An antibody against this helical site on a DUF6809 family protein from Lachnospiraceae faces mixed chemistry: an acidic stretch, a basic patch and several nonpolar side chains.

Target: MKKASKKKSILKGIIDFGMYNTLEERLRNSPEYKKSRKRVGKALKKLDDLGLSEEQMDVIDDVLTVCNENAAIYGRKAYIQGFKDAIAMILEVAE

Starting Fv: VH: EVQLVQSGAEVKKPGSSVKVSCKASGYTFDSYYIHWVRQAPGQGLEWIGYILMSTGSTKYAQKFQGRVTLTSDKSTSTAYMELSSLRSEDTAVYYCARLRQRLGALHVWGQGTTVTVSS VL: DIQMTQSPSSLSASVGDRVTITCRASEHVYDYLSWYQQKPGKVPKLLIYNADNLLEGVPSRFSGSGSGTDFTLTISSLQPEDVATYYCQHYYNNLMTFGQGTRLEIK

Predicted complex (target, then binder):
């Protein structure tokens, strides 16, 4: 029996829209975020200046990818938790 | 040493689907992004989307939302791109490529797969 | 979404000429811009990343400059093997965009 697993959650749909559209737009227009991204770029250039071997740089690229995935998971879960907290507050007030 | 090898050319009828494979070799870790890019004859490069091999997480360009599905098989280090409801304007060379995170760019490219959509 | 606009769309130049190709982003993209070369019948090849970093093995006649919204690829002395189409590319938060390309020919 596999019927219910085919339907997309309304909650998942709202969260995906918010994260991929609304949040991304606000970040692109955030002076604080722009400054942070510039600092990341400078740090990566300093890394390149170390003259590490290609094998060493491949390991670093793998670490950066894993760190990026971890941050994306954290961000998604934080977004979902905030949404759940808002619903919980509304339900408590309605008692 | 690091290589991406794609499946062979495809000839398809309008309205059908195509599934292109991209096998990675020379990688020892599975946390990497495979991006898909197409190029119609005489035209420029067009980004389709990506898949993260370790989790199957995907993102699609808005133009392809609803028609493209990216999947992966970690046990064979193979990514797949399926494009449905094919039209003649989908005739193109389809590339897979690996993103190098520190470069922010596609350094390793597959050889390309020609998909021809004709009646 | 961010748009990447290249100019010119095509150009013809003589061997030895200095060639300049520009790329303009519709929004600020810092230095997260790369340049690719695609020779006829070949797969694209990365030349420059982060606006001005030349990839190992790319001839030193190629250089990149710019930041923010305006970027330039320069070939200091055009060679016959530089006949290709050149693309700029922006990458940010796993969202990728290519310019429309600039076709370079030898006169």
């Amino acid at each position: 029996m596999k019927k219910a697993s085919k339907k997309k959650s309304i909650l998942k749909g709202i969260i995906d829209f918010g994260m991929y559209n609304t949040l991304e737009e606000r970040l692109r227009n955030s002076p604080e975020y722009k400054k942070s991204r510039k600092r990341v770029g400078k740090a990566l250039k300093k890394l390149d200046d170390l003259g590490l071997s290609e094998e060493q740089m491949d390991v670093i690229d793998d670490v950066l990818t894993v760190c990026n995935e971890n941050a994306a998971i954290y961000g998604r879960k934080a977004y979902i938790q905030g949404f759940k907290d808002a619903i919980a507050m509304i339900l408590e007030v309605a008692e | 040493e690091v290589q991406l090898v794609q499946s062979g050319a495809e000839v398809k009828k309008p309205g059908s689907s195509v599934k292109v494979s991209c096998k990675a070799s020379g990688y020892t870790f599975d946390s990497y992004y495979i991006h898909w890019v197409r190029q119609a004859p005489g035209q420029g490069l067009e980004w389709i989307g990506y898949i993260l091999m370790s989790t199957g997480s995907t993102k699609y360009a808005q133009k392809f939302q609803g028609r493209v599905t990216l999947t992966s098989d970690k046990s064979t280090s193979t990514a797949y791109m399926e494009l449905s409801s094919l039209r003649s304007e989908d005739t193109a060379v389809y590339y897979c490529a690996r993103l190098r995170q520190r470069l922010g760019a596609l350094h390793v490219w597959g050889q390309g797969t020609t998909v021809t959509v004709s009646s | 979404d961010i748009q990447m606009t290249q100019s010119p769309s095509s150009l013809s130049a003589s061997v030895g000429d200095r060639v300049t190709i520009t790329c303009r982003a519709s929004e600020h993209v810092y230095d997260y811009l790369s340049w690719y070369q695609q020779k006829p019948g070949k797969v694209p090849k990365l030349l420059i990343y982060n606006a001005d970093n030349l990839l190992e093995g790319v001839p030193s006649r190629f250089s990149g400059s710019g930041s923010g919204t305006d970027f330039t690829l320069t070939i200091s002395s055009l060679q016959p093997e530089d006949v290709a189409t050149y693309y700029c590319q922006h990458y940010y938060n796993n969202l990728m965009t290519f310019g429309q390309g600039t076709r370079l020919e030898i006169k």

All structures and binding outcomes here are computed, not measured. Numbering is sequential along each chain. Binder residues carry VH or VL, and unprefixed residues are the target's. Each candidate is built on and compared with the best design so far, called the reference.

## Candidate 1

VH L103Y replaces a CDR-H3 leucine that has no stable target contact. The swap renders the binder no more or less sticky in the prediction. The tyrosine only grazes D48, and a salt bridge gained elsewhere may offset one lost.

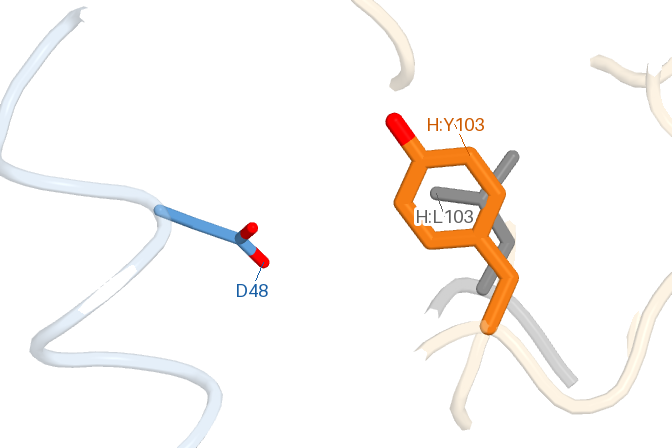
VH L103Y beside D48, with the old side chain gray, the new one orange and target residues blue. Here and below, any dashes link polar atoms that lie close in one sampled model; some don't hold up in repeat predictions, and the text doesn't count them.

## Candidate 2

The swaps are VH Y33R and VL Y30F, Y32R and D52E. The tyrosines rest on T65, on K34 and R37, and on R37, respectively; the aspartate has no steady partner. With these included, the binder is expected to track the reference closely. VL F30 extends to R28 and Y33, and both arginines form hydrogen bonds, but repulsion between VL R32 and R37 may cancel any gain.

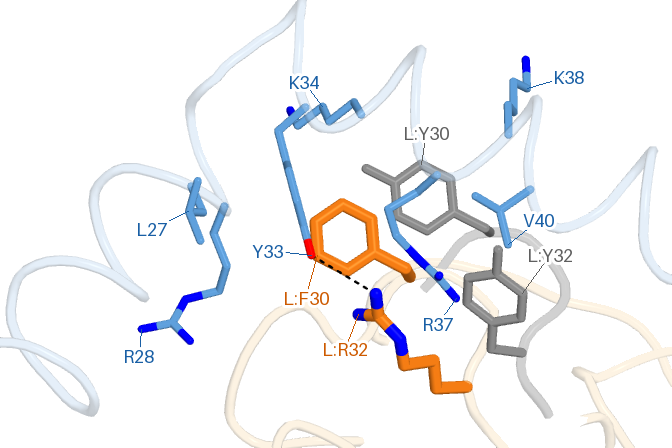
VL Y30F and Y32R with R28, Y33, K34 and R37.

## Candidate 3

VH R100L removes a salt bridge to D58, and VL N94F changes a noncontacting CDR-L3 residue. In this variant, the predicted interaction is preserved. The leucine lies against D61, while VH R102 forms a salt bridge with D61, possibly compensating for the lost charge pair.

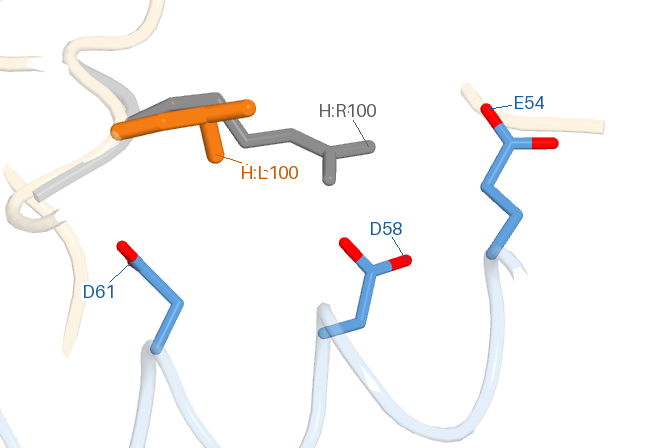
VH R100L with E54, D58 and D61.

## Candidate 4

VL V29I enlarges a CDR-L1 residue that makes no lasting contact. It leaves the modelled stickiness about the same. The isoleucine also stays off the target, and a new hydrogen bond from VL Y92 to Y33 brings no evident benefit.

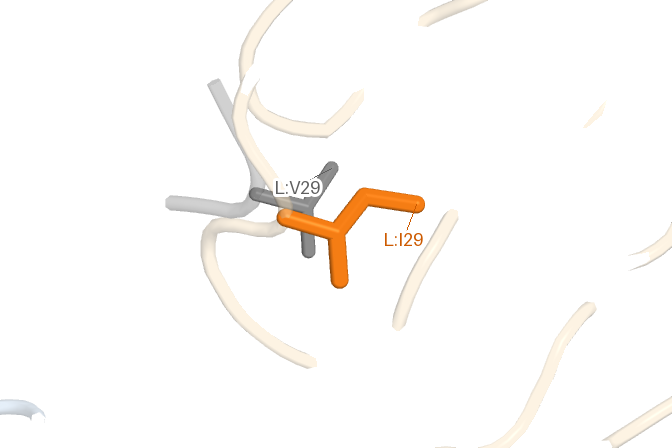
VL V29I, with no target residue close enough to draw.

## Candidate 5

VH R102M is paired with VH L103Y. The arginine lies on M57 and forms a backbone hydrogen bond with D61; the leucine has no partner. With both swaps, the binder is predicted to outbind the reference, and both are carried forward.

The methionine keeps the backbone bond and contacts L44, L47, D48 and M57, while the tyrosine covers D48 and M57. A flexible, uncharged side chain probably suits this largely nonpolar patch better than arginine. Since VH L103Y alone is neutral, the gain likely comes from the methionine or the pairing.

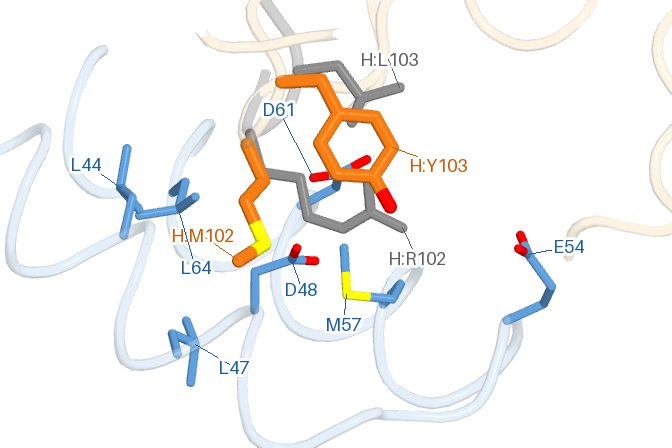
VH R102M and L103Y with L44, L47, D48, M57 and D61.

## Candidate 6

VH L52R, R98N and Y103E accompany VL Y32F. The old residues contact E69, D58, D48 and M57, and R37, respectively. The predicted interaction is greatly weakened, and no reliable binding arrangement emerges. Losing the D58 salt bridge and placing glutamate near D48 are plausible causes, though neither is isolated.

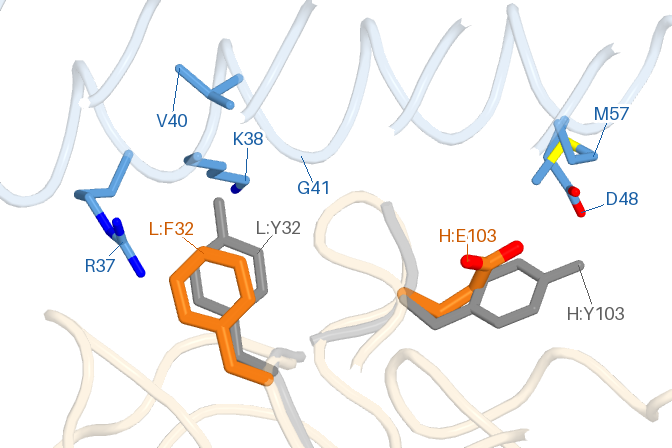
VL Y32F and VH Y103E laid onto the earlier design's pose, with R37, D48 and M57.

## Candidate 7

This candidate carries VH F29Y and L52W with VL Y30H and D31G. The first three positions touch D62, E69 and K34, respectively, and the last has no steady contact. The set renders the binder neither more nor less sticky in the model. The VH aromatics add V59 and T65, and the histidine reaches R28, so broader contact alone appears insufficient.

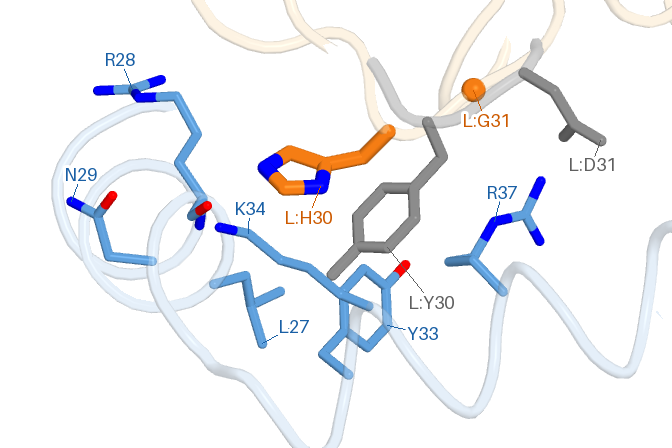
VL Y30H and D31G with R28, K34 and R37, the old binder laid onto the new pose.

## Candidate 8

The swaps are VH S31N, R100K and Q101R and VL N50S. The serine touches D62, the arginine pairs with E54, D58 and D61, and the glutamine contacts D61 and L64; the asparagine is free. With these included, the binder is expected to underperform the reference badly. Its placement is uncertain, so the cause is unresolved, although disturbing two adjacent CDR-H3 contacts may contribute.

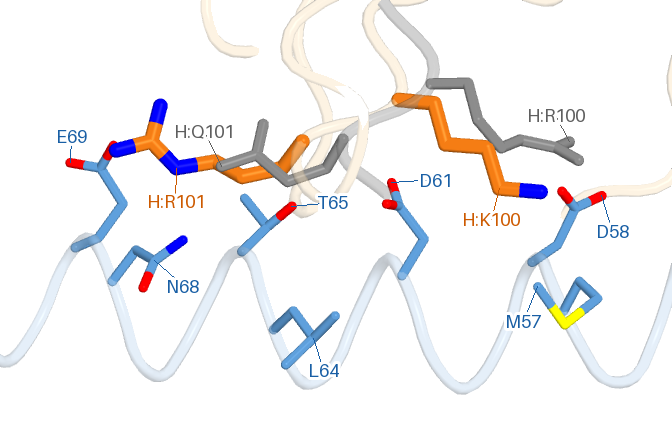
VH R100K and Q101R with D58, D61 and L64.

## Candidate 9

VH Y33T and H107N replace a ring resting on T65 and a histidine that brushes E54. The computed interaction is preserved. Neither new residue holds a target contact, suggesting that the old ones contribute little.

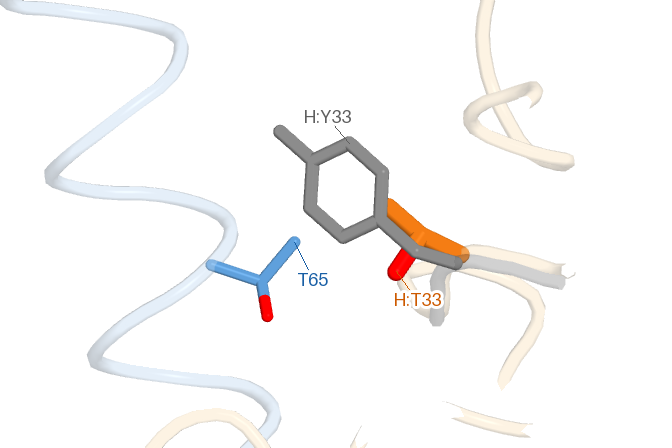
VH Y33T with T65.

## Candidate 10

VH Q101E and M102L join VL Y30F and L95I. Both VH residues form backbone bonds with D61, the methionine also covering the nonpolar patch; VL Y30 touches K34, and VL L95 has no partner. The swaps leave predicted stickiness essentially unchanged. Both backbone bonds survive, the glutamate hydrogen-bonds to N68, and VH L102 contacts L44, M57 and L64. Leucine thus seems a workable nonpolar alternative.

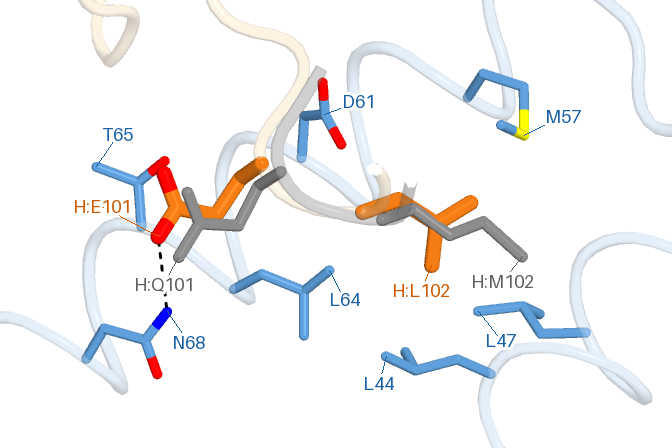
VH M102L and Q101E with L44, M57, D61, L64 and N68.

## Candidate 11

VH Y103G and VL Y32H replace two tyrosines, the first on D48 and M57, the second against R37 and hydrogen-bonded to its backbone. With both included, the binder is predicted to underperform the reference. The complex cannot be modelled with confidence. Glycine removes a contacting ring and may loosen CDR-H3, but either swap could be responsible.

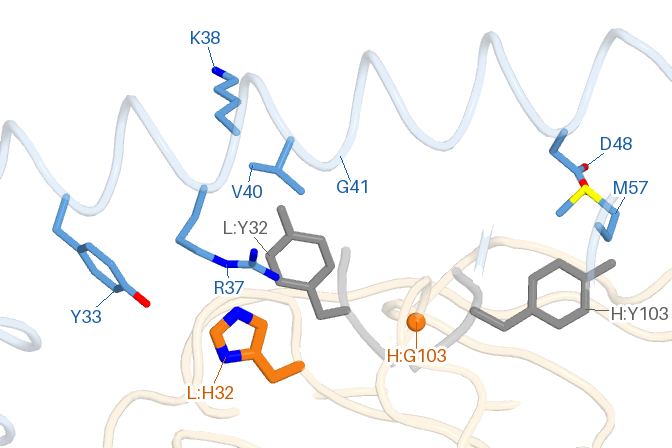
VL Y32H and VH Y103G with R37, D48 and M57.

## Candidate 12

VH Y27L, L52I and S54Y come with VL Y30G. VH Y27 skims D58, the two CDR-H2 residues meet E69, and VL Y30 lies on K34. The modelled interaction is maintained. The new residues touch the target faintly or not at all, so the old contacts appear dispensable in this background.

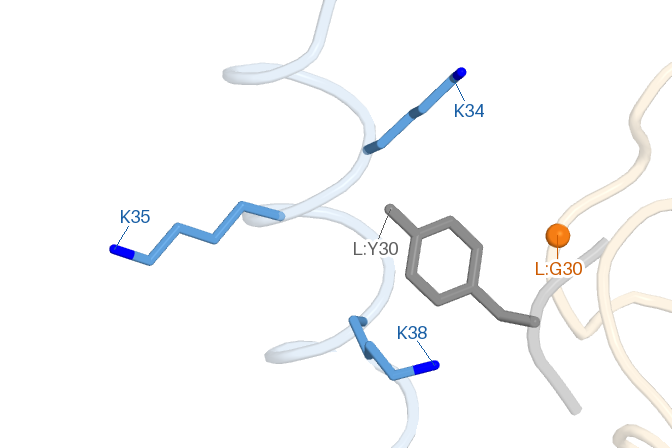
VL Y30G with K34, K35 and K38.

## Candidate 13

VH F29S replaces a CDR-H1 phenylalanine lying against D62. It renders the binder stickier in the prediction and enters the reference. Serine hydrogen-bonds to D62, although VH R100 loses its D61 salt bridge. A small, well-placed hydroxyl probably suits the carboxylate better than a ring; the tyrosine in candidate 7 only packs there.

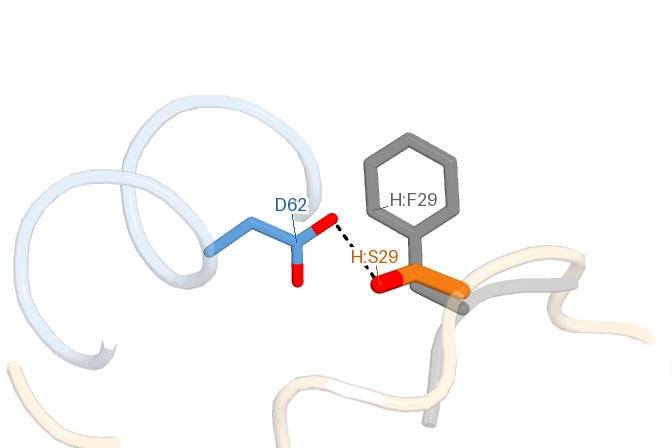
VH F29S with D62.

## Candidate 14

VH H107K is combined with VL Y30F, Y32L and Y92W. The histidine barely reaches E54, while the three tyrosines all touch R37, with VL Y30 also on K34 and VL Y92 on Y33. With these included, the binder is expected to outbind the reference by a wide margin, and all four are kept.

The lysine forms a salt bridge with E54. VL F30 spans R28, Y33, K34 and R37, and VL L32 stays on R37. VL W92 covers E24, L27, R28 and Y33, retaining a hydrogen bond to Y33. Charge pairing and nonpolar packing along the long target side chains plausibly both help. No swap is isolated, and VL Y30F makes the same contacts in two neutral candidates.

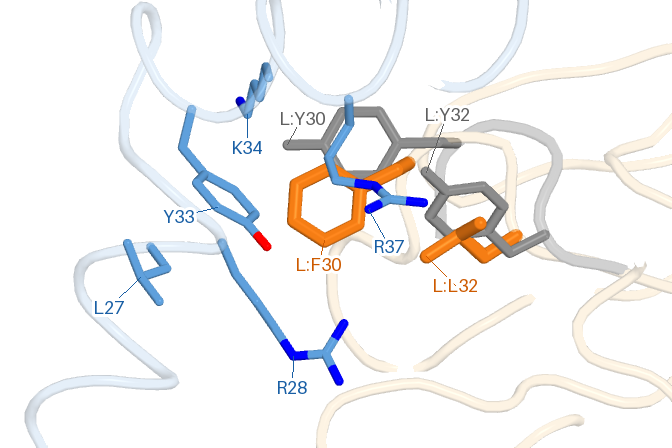
VL Y30F and Y32L with L27, R28, Y33, K34 and R37.

## Candidate 15

VH Y103L and framework swap VL Y49D replace two tyrosines that each pack against and hydrogen-bond to D48. The predicted interaction is sharply weakened. Neither replacement engages the target, and VH M102 also leaves D48. The likely cause is the loss of these partners, perhaps worsened by repulsion from the new aspartate.

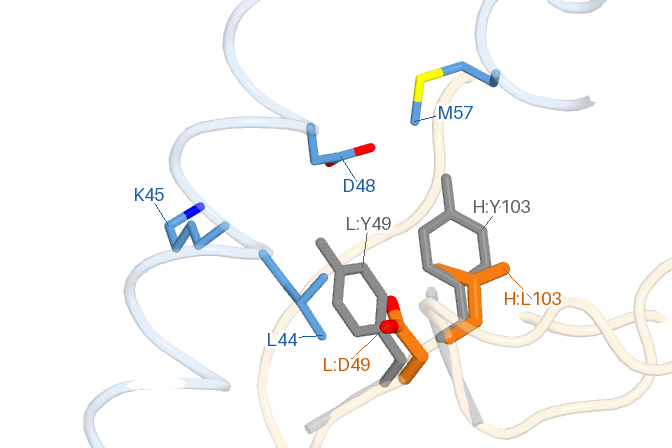
VL Y49D and VH Y103L with L44, K45, D48 and M57.

## Candidate 16

VL L32H changes the leucine resting on R37. It renders the binder less sticky in the model. Histidine adds a hydrogen bond to R37, but VL W92 loses its packing on E24 and L27, and VL H90 its bond to R28. The cost may therefore come from disturbing neighbors.

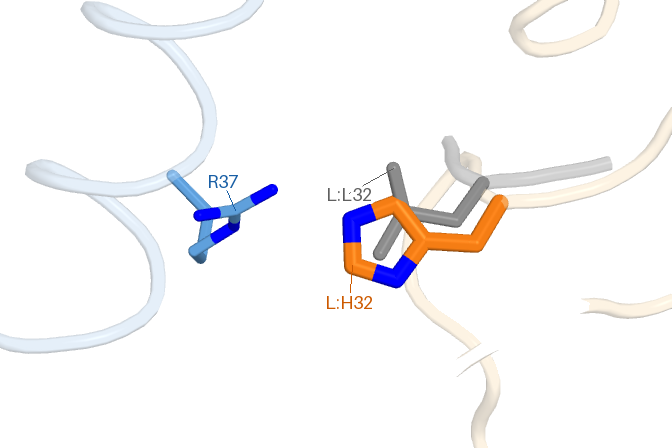
VL L32H with R37.

## The resulting design

The best design is candidate 14, with a confidently modelled interface and far better predicted binding than the start. It carries VH F29S, R102M, L103Y and H107K and VL Y30F, Y32L and Y92W.

Final Fv: VH: EVQLVQSGAEVKKPGSSVKVSCKASGYTSDSYYIHWVRQAPGQGLEWIGYILMSTGSTKYAQKFQGRVTLTSDKSTSTAYMELSSLRSEDTAVYYCARLRQMYGALKVWGQGTTVTVSS VL: DIQMTQSPSSLSASVGDRVTITCRASEHVFDLLSWYQQKPGKVPKLLIYNADNLLEGVPSRFSGSGSGTDFTLTISSLQPEDVATYYCQHYWNNLMTFGQGTRLEIK

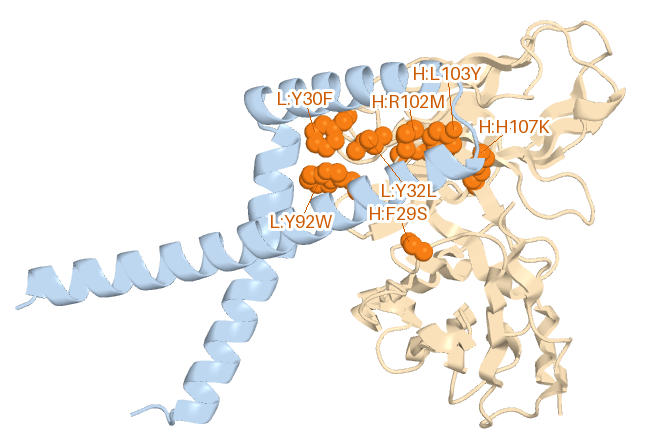
The final complex, with the target pale blue, the binder pale orange and side chains differing from the start as orange spheres.

## What the target wants

The predictions favor a nonpolar side chain, methionine or leucine, at VH 102 against L44, M57 and L64, with backbone bonds from VH 101 and 102 to D61. Along the acidic stretch, the favored design sets VH R98, R100 and K107 against E54, D58 and D61, with a small hydrogen-bond donor at VH 29 for D62. Tyrosines at VH 103 and VL 49 serve D48. The basic patch takes aromatics at VL 30 and 92 and leucine at VL 32.

The predictions disfavor histidine at VL 32 and, on evidence from combined swaps only, removing the tyrosines around D48 or placing acids beside it. Added contacts alone are a poor guide: they often leave predicted binding unchanged, and a new hydrogen bond can accompany a loss.